The target is an antitoxin, or possibly one domain of it, and the site in question is a patch of helices and loops with charged residues around it.

Target sequence: MDYKERITASASVMLGKPVIRGTRVTVALLLEKLSEGVTIQELLEAYPHLAKEDILAALSYSADVISREELIES

The binder is an antibody Fv, starting from: VH: QVQLVQSGAEVKKPGASVKVSCKASGYTSTENVTHWVRQAPGQGLEWMGRIAMNRGNTKYAPRLQDRVTMTRDTSTSTVYMELSSLRSEDTAVYYCARTEQYGDEPPTGLEYWGQGTTVTVSS VL: DVVMTQSPLSLPVTLGQPASISCKSSQSLLNALGITVLNWFQQRPGQSPRRLIYKASNRASGVPDRFSGSGSGTDFTLKISRVEAEDVGVYYCMQNLKAPWTFGQGTRLEIK

A model of the two together, with the target as the first chain:
């Protein structure tokens, strides 16, 4: 999924943290809730202004960010 | 400080459609969600559905999903609700109500309400 | 659908006396984010509904402190400590746990 149309960061919104475009819902918040076992459907019920694709975009963005990290080998 | 102003009363015949508008004034962002709630004469409140301003995504009550359509115009901060194949049972006051996003907290329920639009369906 | 059941449906009260309205849900209203998503609304005669309480116990802006909400899980109460003439109207509870959002049947408060 191409997250670029759905994820944005601006200094004037949530201190520049990545958010779902047009909202103040951070990618970090969505990841935290998913890691606690909250389902995509439960998130969409709590945040009715989001679409499923917004949550998938947050995941895709995060995967891209992590794919660029390097581990130091011993 | 958000005010919701609805279009005027309508009288319709069975089988017709009605389209009610709901315009917001004051501060509005694209992260708001507008809900529609109706109230038949002397009856309680029935949630009809919602539309998010940002993407226009909708969720409708299952009882109405085949007859209701909600749209929005972001340039005028206006939401529309259209109900088709009207029956006498659809005679009601139709309210728009809004939830707002505050920070990253989930929206709370129906914070602002419009004045209501009376729709009368009679033969 | 989440069923919301209010009692009583009719509540005559003497001015200055307390009033209490019960609302029960068919399932817990504690959502996956740890928030209890129960709301109370007042509808005065001829007017739009007005939000009184959200998150079970939080008073909305501009709502007098004689209104209070309590409860958790499936059992909720709206209390008015001293009923005033302007409190006449119908009171509704509403859940926003899952669509379709649903209301109780309403409780008509009248001055006897």
């Amino acid at each position: 999924m191409d997250y670029k149309e759905r994820i944005t960061a601006s200094a004037s919104v949530m201190l520049g943290k990545p958010v779902i475009r047009g909202t103040r819902v951070t990618v970090a918040l969505l990841l935290e809730k998913l890691s606690e076992g909250v389902t995509i459907q439960e998130l969409l019920e709590a945040y009715p202004h989001l679409a499923k694709e917004d949550i998938l975009a947050a995941l895709s963005y995060s995967a891209d960010v992590i794919s660029r990290e390097e581990l130091i080998e011993s | 400080q958000v005010q919701l102003v609805q279009s005027g009363a309508e009288v319709k015949k069975p089988g017709a459609s009605v389209k009610v508008s709901c315009k917001a004034s004051g501060y509005t962002s694209t992260e708001n969600v507008t809900h529609w709630v109706r109230q038949a004469p002397g009856q309680g409140l029935e949630w009809m559905g919602r539309i998010a301003m940002n993407r226009g995504n909708t969720k409708y009550a299952p009882r109405l999903q085949d007859r209701v359509t909600m749209t929005r115009d972001t340039s005028t901060s206006t939401v529309y609700m259209e109900l088709s194949s009207l029956r006498s049972e659809d005679t009601a006051v139709y309210y728009c109500a809004r939830t707002e996003q505050y920070g990253d907290e989930p929206p709370t329920g129906l914070e602002y309400w419009g004045q209501g639009t009376t729709v009368t369906v009679s033969s | 659908d989440v069923v919301m059941t209010q009692s009583p449906l009719s509540l005559p009260v003497t001015l200055g006396q307390p009033a209490s309205i019960s609302c029960k849900s068919s399932q817990s209203l504690l959502n996956a984010l740890g928030i209890t998503v129960l709301n109370w609304f007042q509808q005065r005669p001829g007017q739009s509904p007005r939000r009184l309480i959200y998150k079970a116990s939080n008073r909305a802006s501009g709502v007098p402190d004689r209104f209070s909400g309590s409860g958790s899980g499936t059992d909720f109460t709206l209390k008015i400590s001293r009923v005033e003439a302007e409190d006449v109207g119908v009171y509704y509870c509403m859940q926003n746990l899952k669509a379709p959002w649903t209301f109780g049947q309403g409780t008509r408060l009248e001055i006897k």

Numbering runs sequentially along each chain. Binder residues are always marked heavy or light; all others are the target's. At the outset, the heavy chain's loops gather around Y47, P48 and H49, while the light chain meets K33, V38, E42, E45 and A46. Each mutant is compared with the reference, the best design so far. Nothing here is measured in an experiment: structures and binding effects alike are computed predictions.

## Mutant 1

Heavy A52 rests on H49, and heavy R55 forms a salt bridge with D54 while lying near R6. Would you expect heavy A52→R + heavy R55→E to help this binder engage the target?

No, it is predicted to hinder engagement. Heavy R52 pairs with D54 and heavy E55 with R6, but the glutamate also sits near D54, and heavy R50 loses its bridge to E45. Repulsion and disturbed neighbours may outweigh the new pairs.

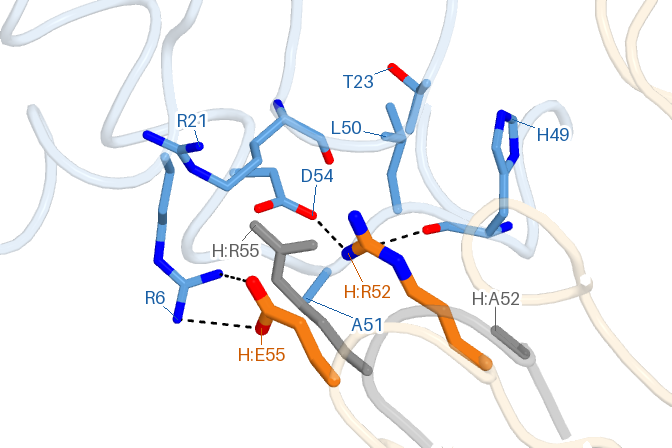
Heavy A52→R + heavy R55→E, old side chains gray and new ones orange, with target R6, H49 and D54 in blue. Only one of the repeated predictions is pictured each time, with dashes for its possible hydrogen bonds; the text goes by what most predictions agree on, which may be fewer bonds.

## Mutant 2

Heavy R55 pairs with D54, and light L33 nestles among K33, V38, A46 and Y47. Does heavy R55→Y + light L33→T gain or lose affinity?

Neither; predicted affinity is about the same. Heavy Y55 hydrogen-bonds to R6 and D54, while light T33 keeps only K33. The changes may offset each other, or both may matter little.

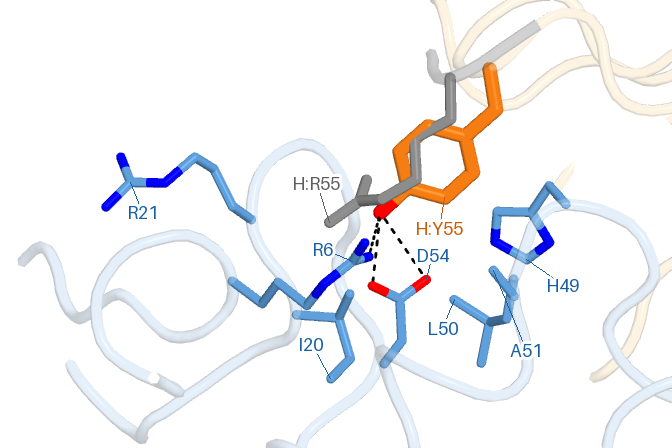
Heavy R55→Y with target R6, A51 and D54.

## Mutant 3

Light W101, in CDR-L3, has no steady contact with the target. Does light W101→Y make a better or a worse binder?

A better one, by prediction, and it becomes the reference. The tyrosine only grazes E45. Heavy Q101 gains contacts with R24, yet heavy R50 and light A99 lose their bonds to E45. A smaller ring bearing a hydroxyl may suit this acidic neighbour, but the contacts do not clearly explain the gain.

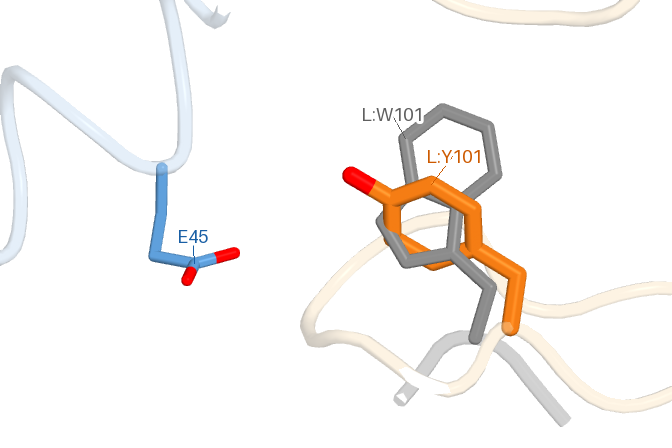
Light W101→Y with target E45.

## Mutant 4

Light A32, in CDR-L1, lies against V38 and E42. Would light A32→R be a gain or a loss for binding?

Neither, as modelled. The arginine adds a salt bridge to E42, while light L33 slips off V38. An exposed charge pair may barely repay the cost of shedding water.

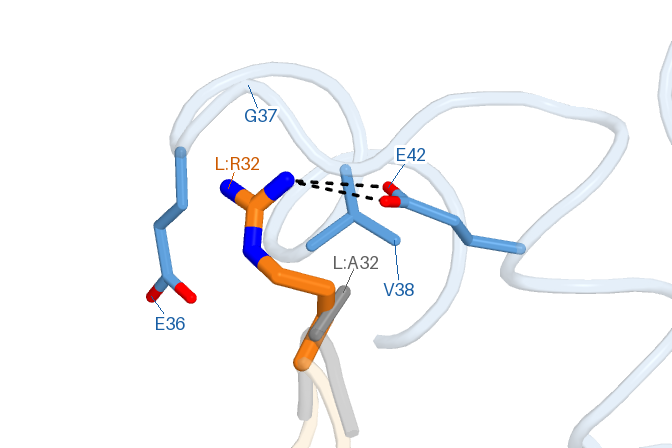
Light A32→R with target V38 and E42.

## Mutant 5

Light A32 touches V38 and E42, and light L33 touches K33, V38, A46 and Y47. Does light A32→R + light L33→F hurt binding?

No, computed binding is essentially unchanged, and the reference stays. Light R32 bridges to E42, and light F33 covers K33, A46 and Y47. The ring seems mostly to replace packing that leucine already supplies.

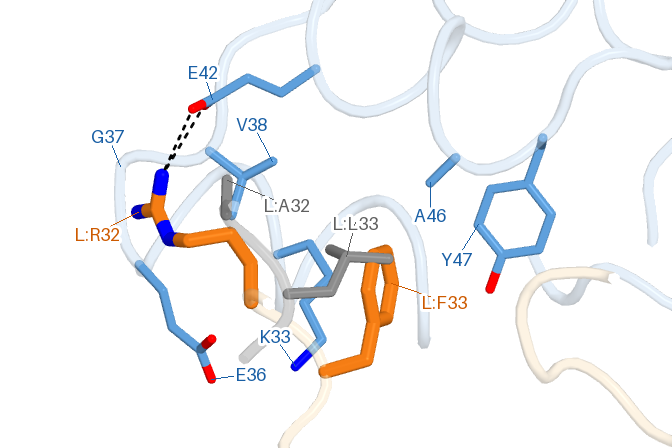
Light A32→R + light L33→F with target K33, E42, A46 and Y47.

## Mutant 6

Heavy R50 leans on P48. Heavy D104, in CDR-H3, touches M14 and L29, and its backbone bonds to Y47. Would you expect heavy R50→V + heavy D104→Y to help?

No, the prediction is weaker engagement. Heavy Y104 keeps those contacts and adds T26 and a hydrogen bond to K17, but heavy V50 makes no lasting contact. Losing the arginine's reach is a plausible cause, though neither change is tested alone.

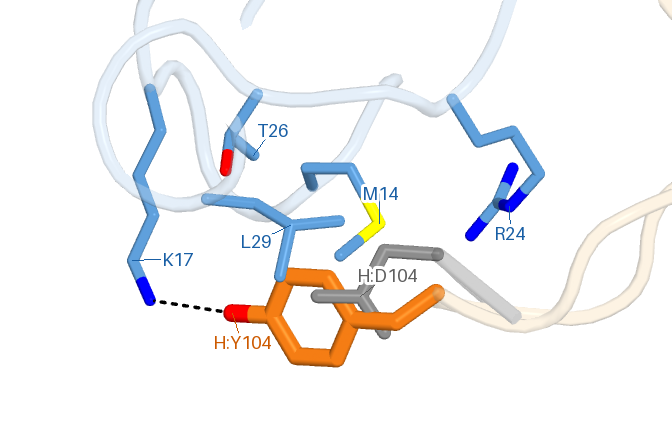
Heavy D104→Y with target M14, K17, T26 and L29.

## Mutant 7

Heavy R55 bridges to D54, and heavy P107 lies across Y47, P48 and H49. Does heavy R55→N + heavy P107→N gain or lose affinity?

Neither; modelled affinity stays level. Heavy N55 gives up the bridge and bonds to the backbone of H49. Heavy N107 keeps P48 and makes a backbone-to-backbone hydrogen bond with A46. The new bonds may roughly compensate for what is lost.

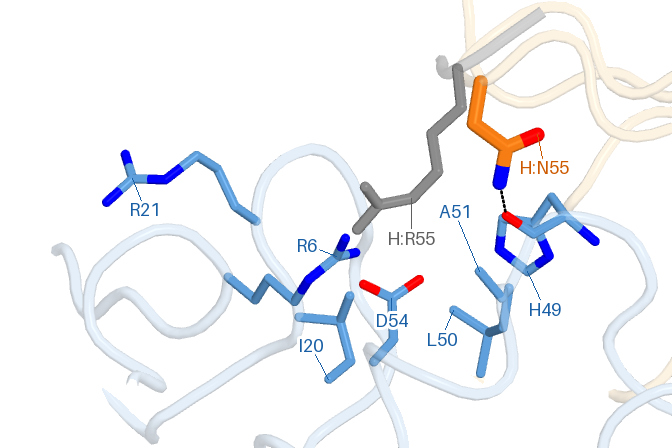
Heavy R55→N with target R6, H49 and D54.

## Mutant 8

Again heavy R55 pairs with D54, while heavy D104 meets M14, L29 and Y47. Is the binder better or worse with heavy R55→D + heavy D104→F?

It is predicted to be far worse. Heavy D55 puts a negative charge beside D54, and heavy F104 keeps only the backbone bond to Y47. Both mutants with an acid at heavy 55 fare badly, which suggests repulsion, although lost packing may contribute here.

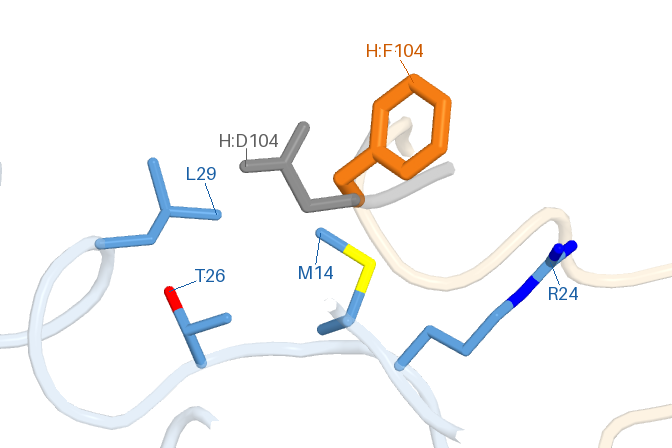
Heavy D104→F with target M14 and L29.

## Mutant 9

In CDR-H3, heavy Q101 hydrogen-bonds to H49 and the backbone of R24, and heavy P107 covers Y47, P48 and H49. Would heavy Q101→M + heavy P107→N be a gain or a loss?

A predicted gain, and both changes join the reference. Heavy M101 now covers Y47, P48 and H49, heavy N107 bonds to the backbones of E45 and A46, and heavy R50 regains its bridge to E45. Methionine may take over the proline's packing while asparagine adds polar bonds. That would fit the level result in mutant 7, which has the asparagine without the methionine.

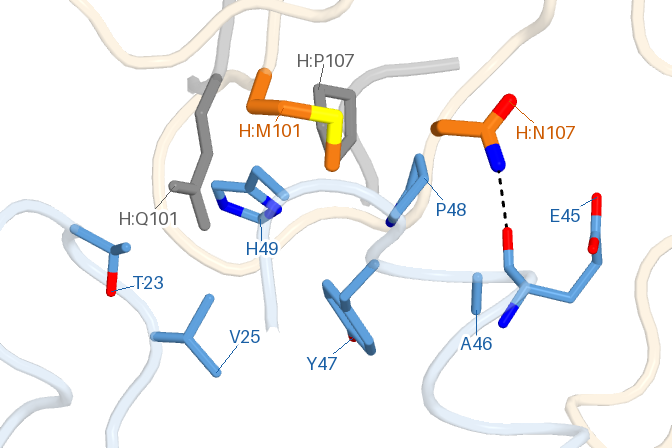
Heavy Q101→M + heavy P107→N with target E45, A46, Y47, P48 and H49.

## Mutant 10

Heavy R50, in CDR-H2, now pairs with E45 and leans on P48. Does heavy R50→K hurt binding?

No, expected binding hardly moves, and arginine stays in the reference. Lysine loses the P48 contact but preserves the salt bridge, suggesting that a long, positive side chain is what counts.

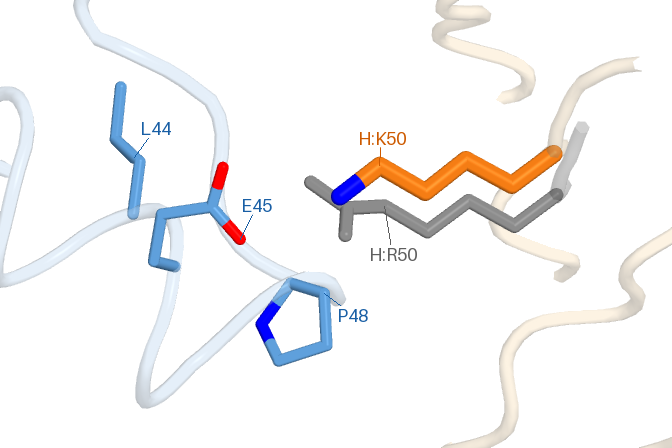
Heavy R50→K with target E45 and P48.

## Mutant 11

Heavy N57 bonds to the backbones of P48 and L50, and in this reference light Y101 hydrogen-bonds to E45. Would you expect heavy N57→S + light Y101→F to help?

No, it is expected to hinder engagement. Heavy S57 merely brushes P48, and light F101 scarcely meets E45. Serine is probably too short and phenylalanine lacks the hydroxyl, so either loss of hydrogen bonding could be responsible.

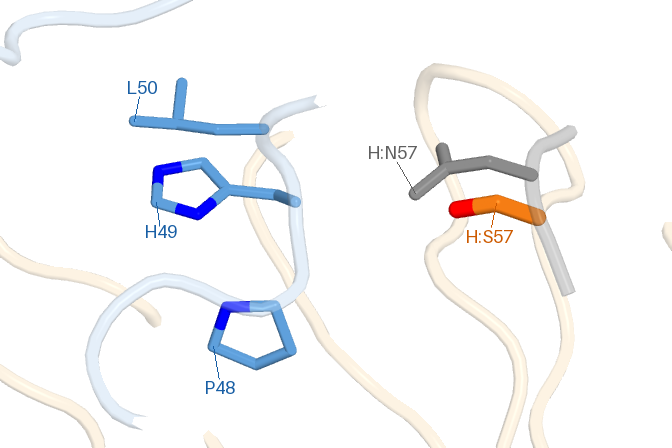
Heavy N57→S with target P48, H49 and L50.

## Mutant 12

Light L33 now rests on A46, and light L97 grazes E45. Does light L33→D + light L97→Y gain or lose affinity?

It loses a great deal of predicted affinity. Light D33 bridges to K33 and touches V38, but leaves A46 and lies near the acidic E36. Light Y97 only skims E42 and E45. A carboxylate probably suits this partly nonpolar patch poorly, though the bulkier tyrosine may share the blame.

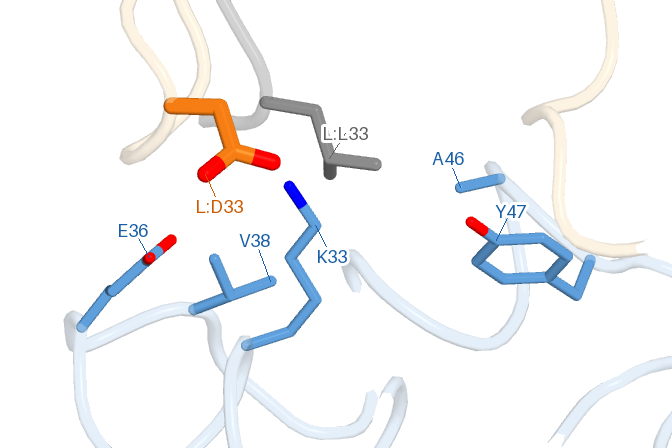
Light L33→D with target K33, E36, V38 and A46.

## Mutant 13

Heavy R50 holds E45 and P48, while light N96 and light L97 just reach E45. Does heavy R50→G + light N96→D + light L97→V make a better or a worse binder?

A worse one, as computed. Heavy G50 and light D96 have no stable contact, and light V97 remains marginal. Heavy N54 and heavy N57 each lose a bond to the target's backbone. As in mutant 6, removing the long positive side chain may be the cost, but it is not isolated.

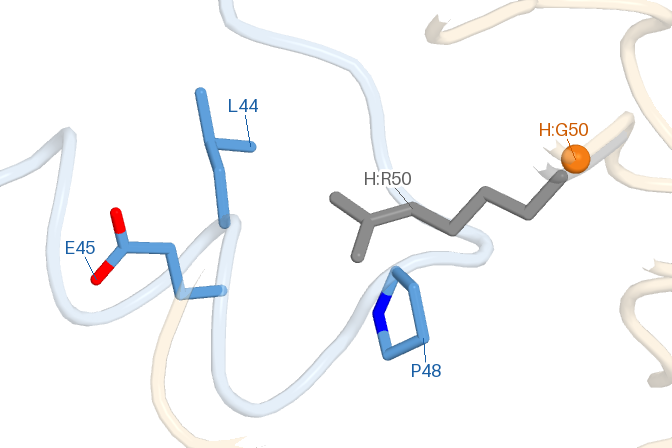
Heavy R50→G with target E45 and P48.

## Mutant 14

Heavy M101 covers Y47, P48 and H49, and heavy G103 brushes R24 and V25. Would heavy M101→N + heavy G103→Q be a gain or a loss?

A predicted loss. Heavy N101 no longer reaches Y47. Heavy Q103 touches M14 and bonds to Y47 through its backbone, while heavy D104 lets go of Y47 and L29. Reduced nonpolar packing, or a loop reshaped by losing glycine, could account for it.

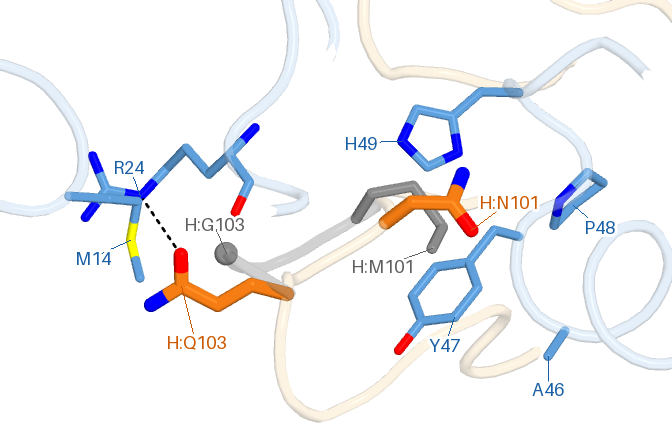
Heavy M101→N + heavy G103→Q with target M14, Y47, P48 and H49.

## Mutant 15

Heavy N54 bonds to the backbone of H49, light A32 touches V38 and E42, and light L33 rests on A46. Does heavy N54→L + light A32→R + light L33→F hurt binding?

No, it is predicted to help, and all three changes are kept. Heavy L54 settles against G22. Light R32 bridges to E42 and bonds to the backbones of E36 and G37, and light F33 spans K33, A46 and Y47. The light pair is neutral in mutant 5, so the leucine may make the difference, or the pair may work better beside the altered CDR-H3.

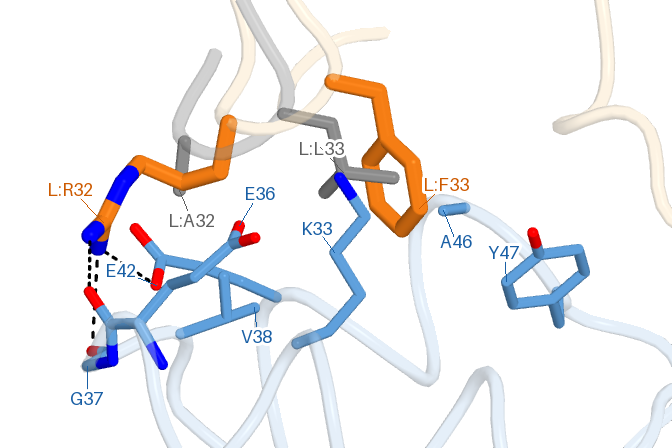
Light A32→R + light L33→F with target K33, E36, G37, E42, A46 and Y47.

## What does this target want?

Mutant 15 is the best design overall, predicted to bind far better than the start, with a confidently modelled interface. It carries heavy N54→L + heavy Q101→M + heavy P107→N + light A32→R + light L33→F + light W101→Y.

Final sequence: VH: QVQLVQSGAEVKKPGASVKVSCKASGYTSTENVTHWVRQAPGQGLEWMGRIAMLRGNTKYAPRLQDRVTMTRDTSTSTVYMELSSLRSEDTAVYYCARTEMYGDEPNTGLEYWGQGTTVTVSS VL: DVVMTQSPLSLPVTLGQPASISCKSSQSLLNRFGITVLNWFQQRPGQSPRRLIYKASNRASGVPDRFSGSGSGTDFTLKISRVEAEDVGVYYCMQNLKAPYTFGQGTRLEIK

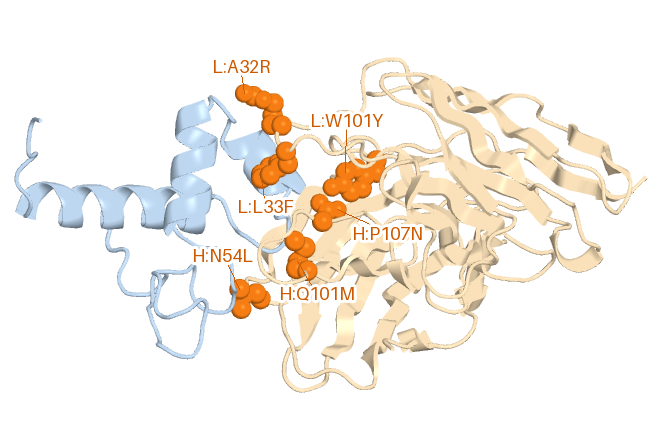
The whole final complex, target pale blue and binder pale orange, with side chains that differ from the start as orange spheres.

The predictions favor a binder centred on the stretch from E45 to H49. Its Y47, P48 and H49 take nonpolar cover from heavy M101, supported by heavy V33 and heavy A52, while asparagines at heavy 57 and heavy 107 bond to the target's backbone. E45 is best met by a long positive side chain at heavy 50, arginine or lysine, and by tyrosine at light 101, the only change shown to help by itself.

At the edges, they favor leucine at heavy 54, arginine at light 32 and phenylalanine at light 33 as a set. Heavy 55 keeps its arginine opposite D54, though neutral polar side chains appear tolerated.

The warnings all come from combined changes: avoid acids at heavy 55 and light 33, short side chains at heavy 50 and heavy 57, and added bulk at heavy 103 and heavy 104. A new salt bridge alone is no promise of better predicted binding, especially where the target places a like charge next door.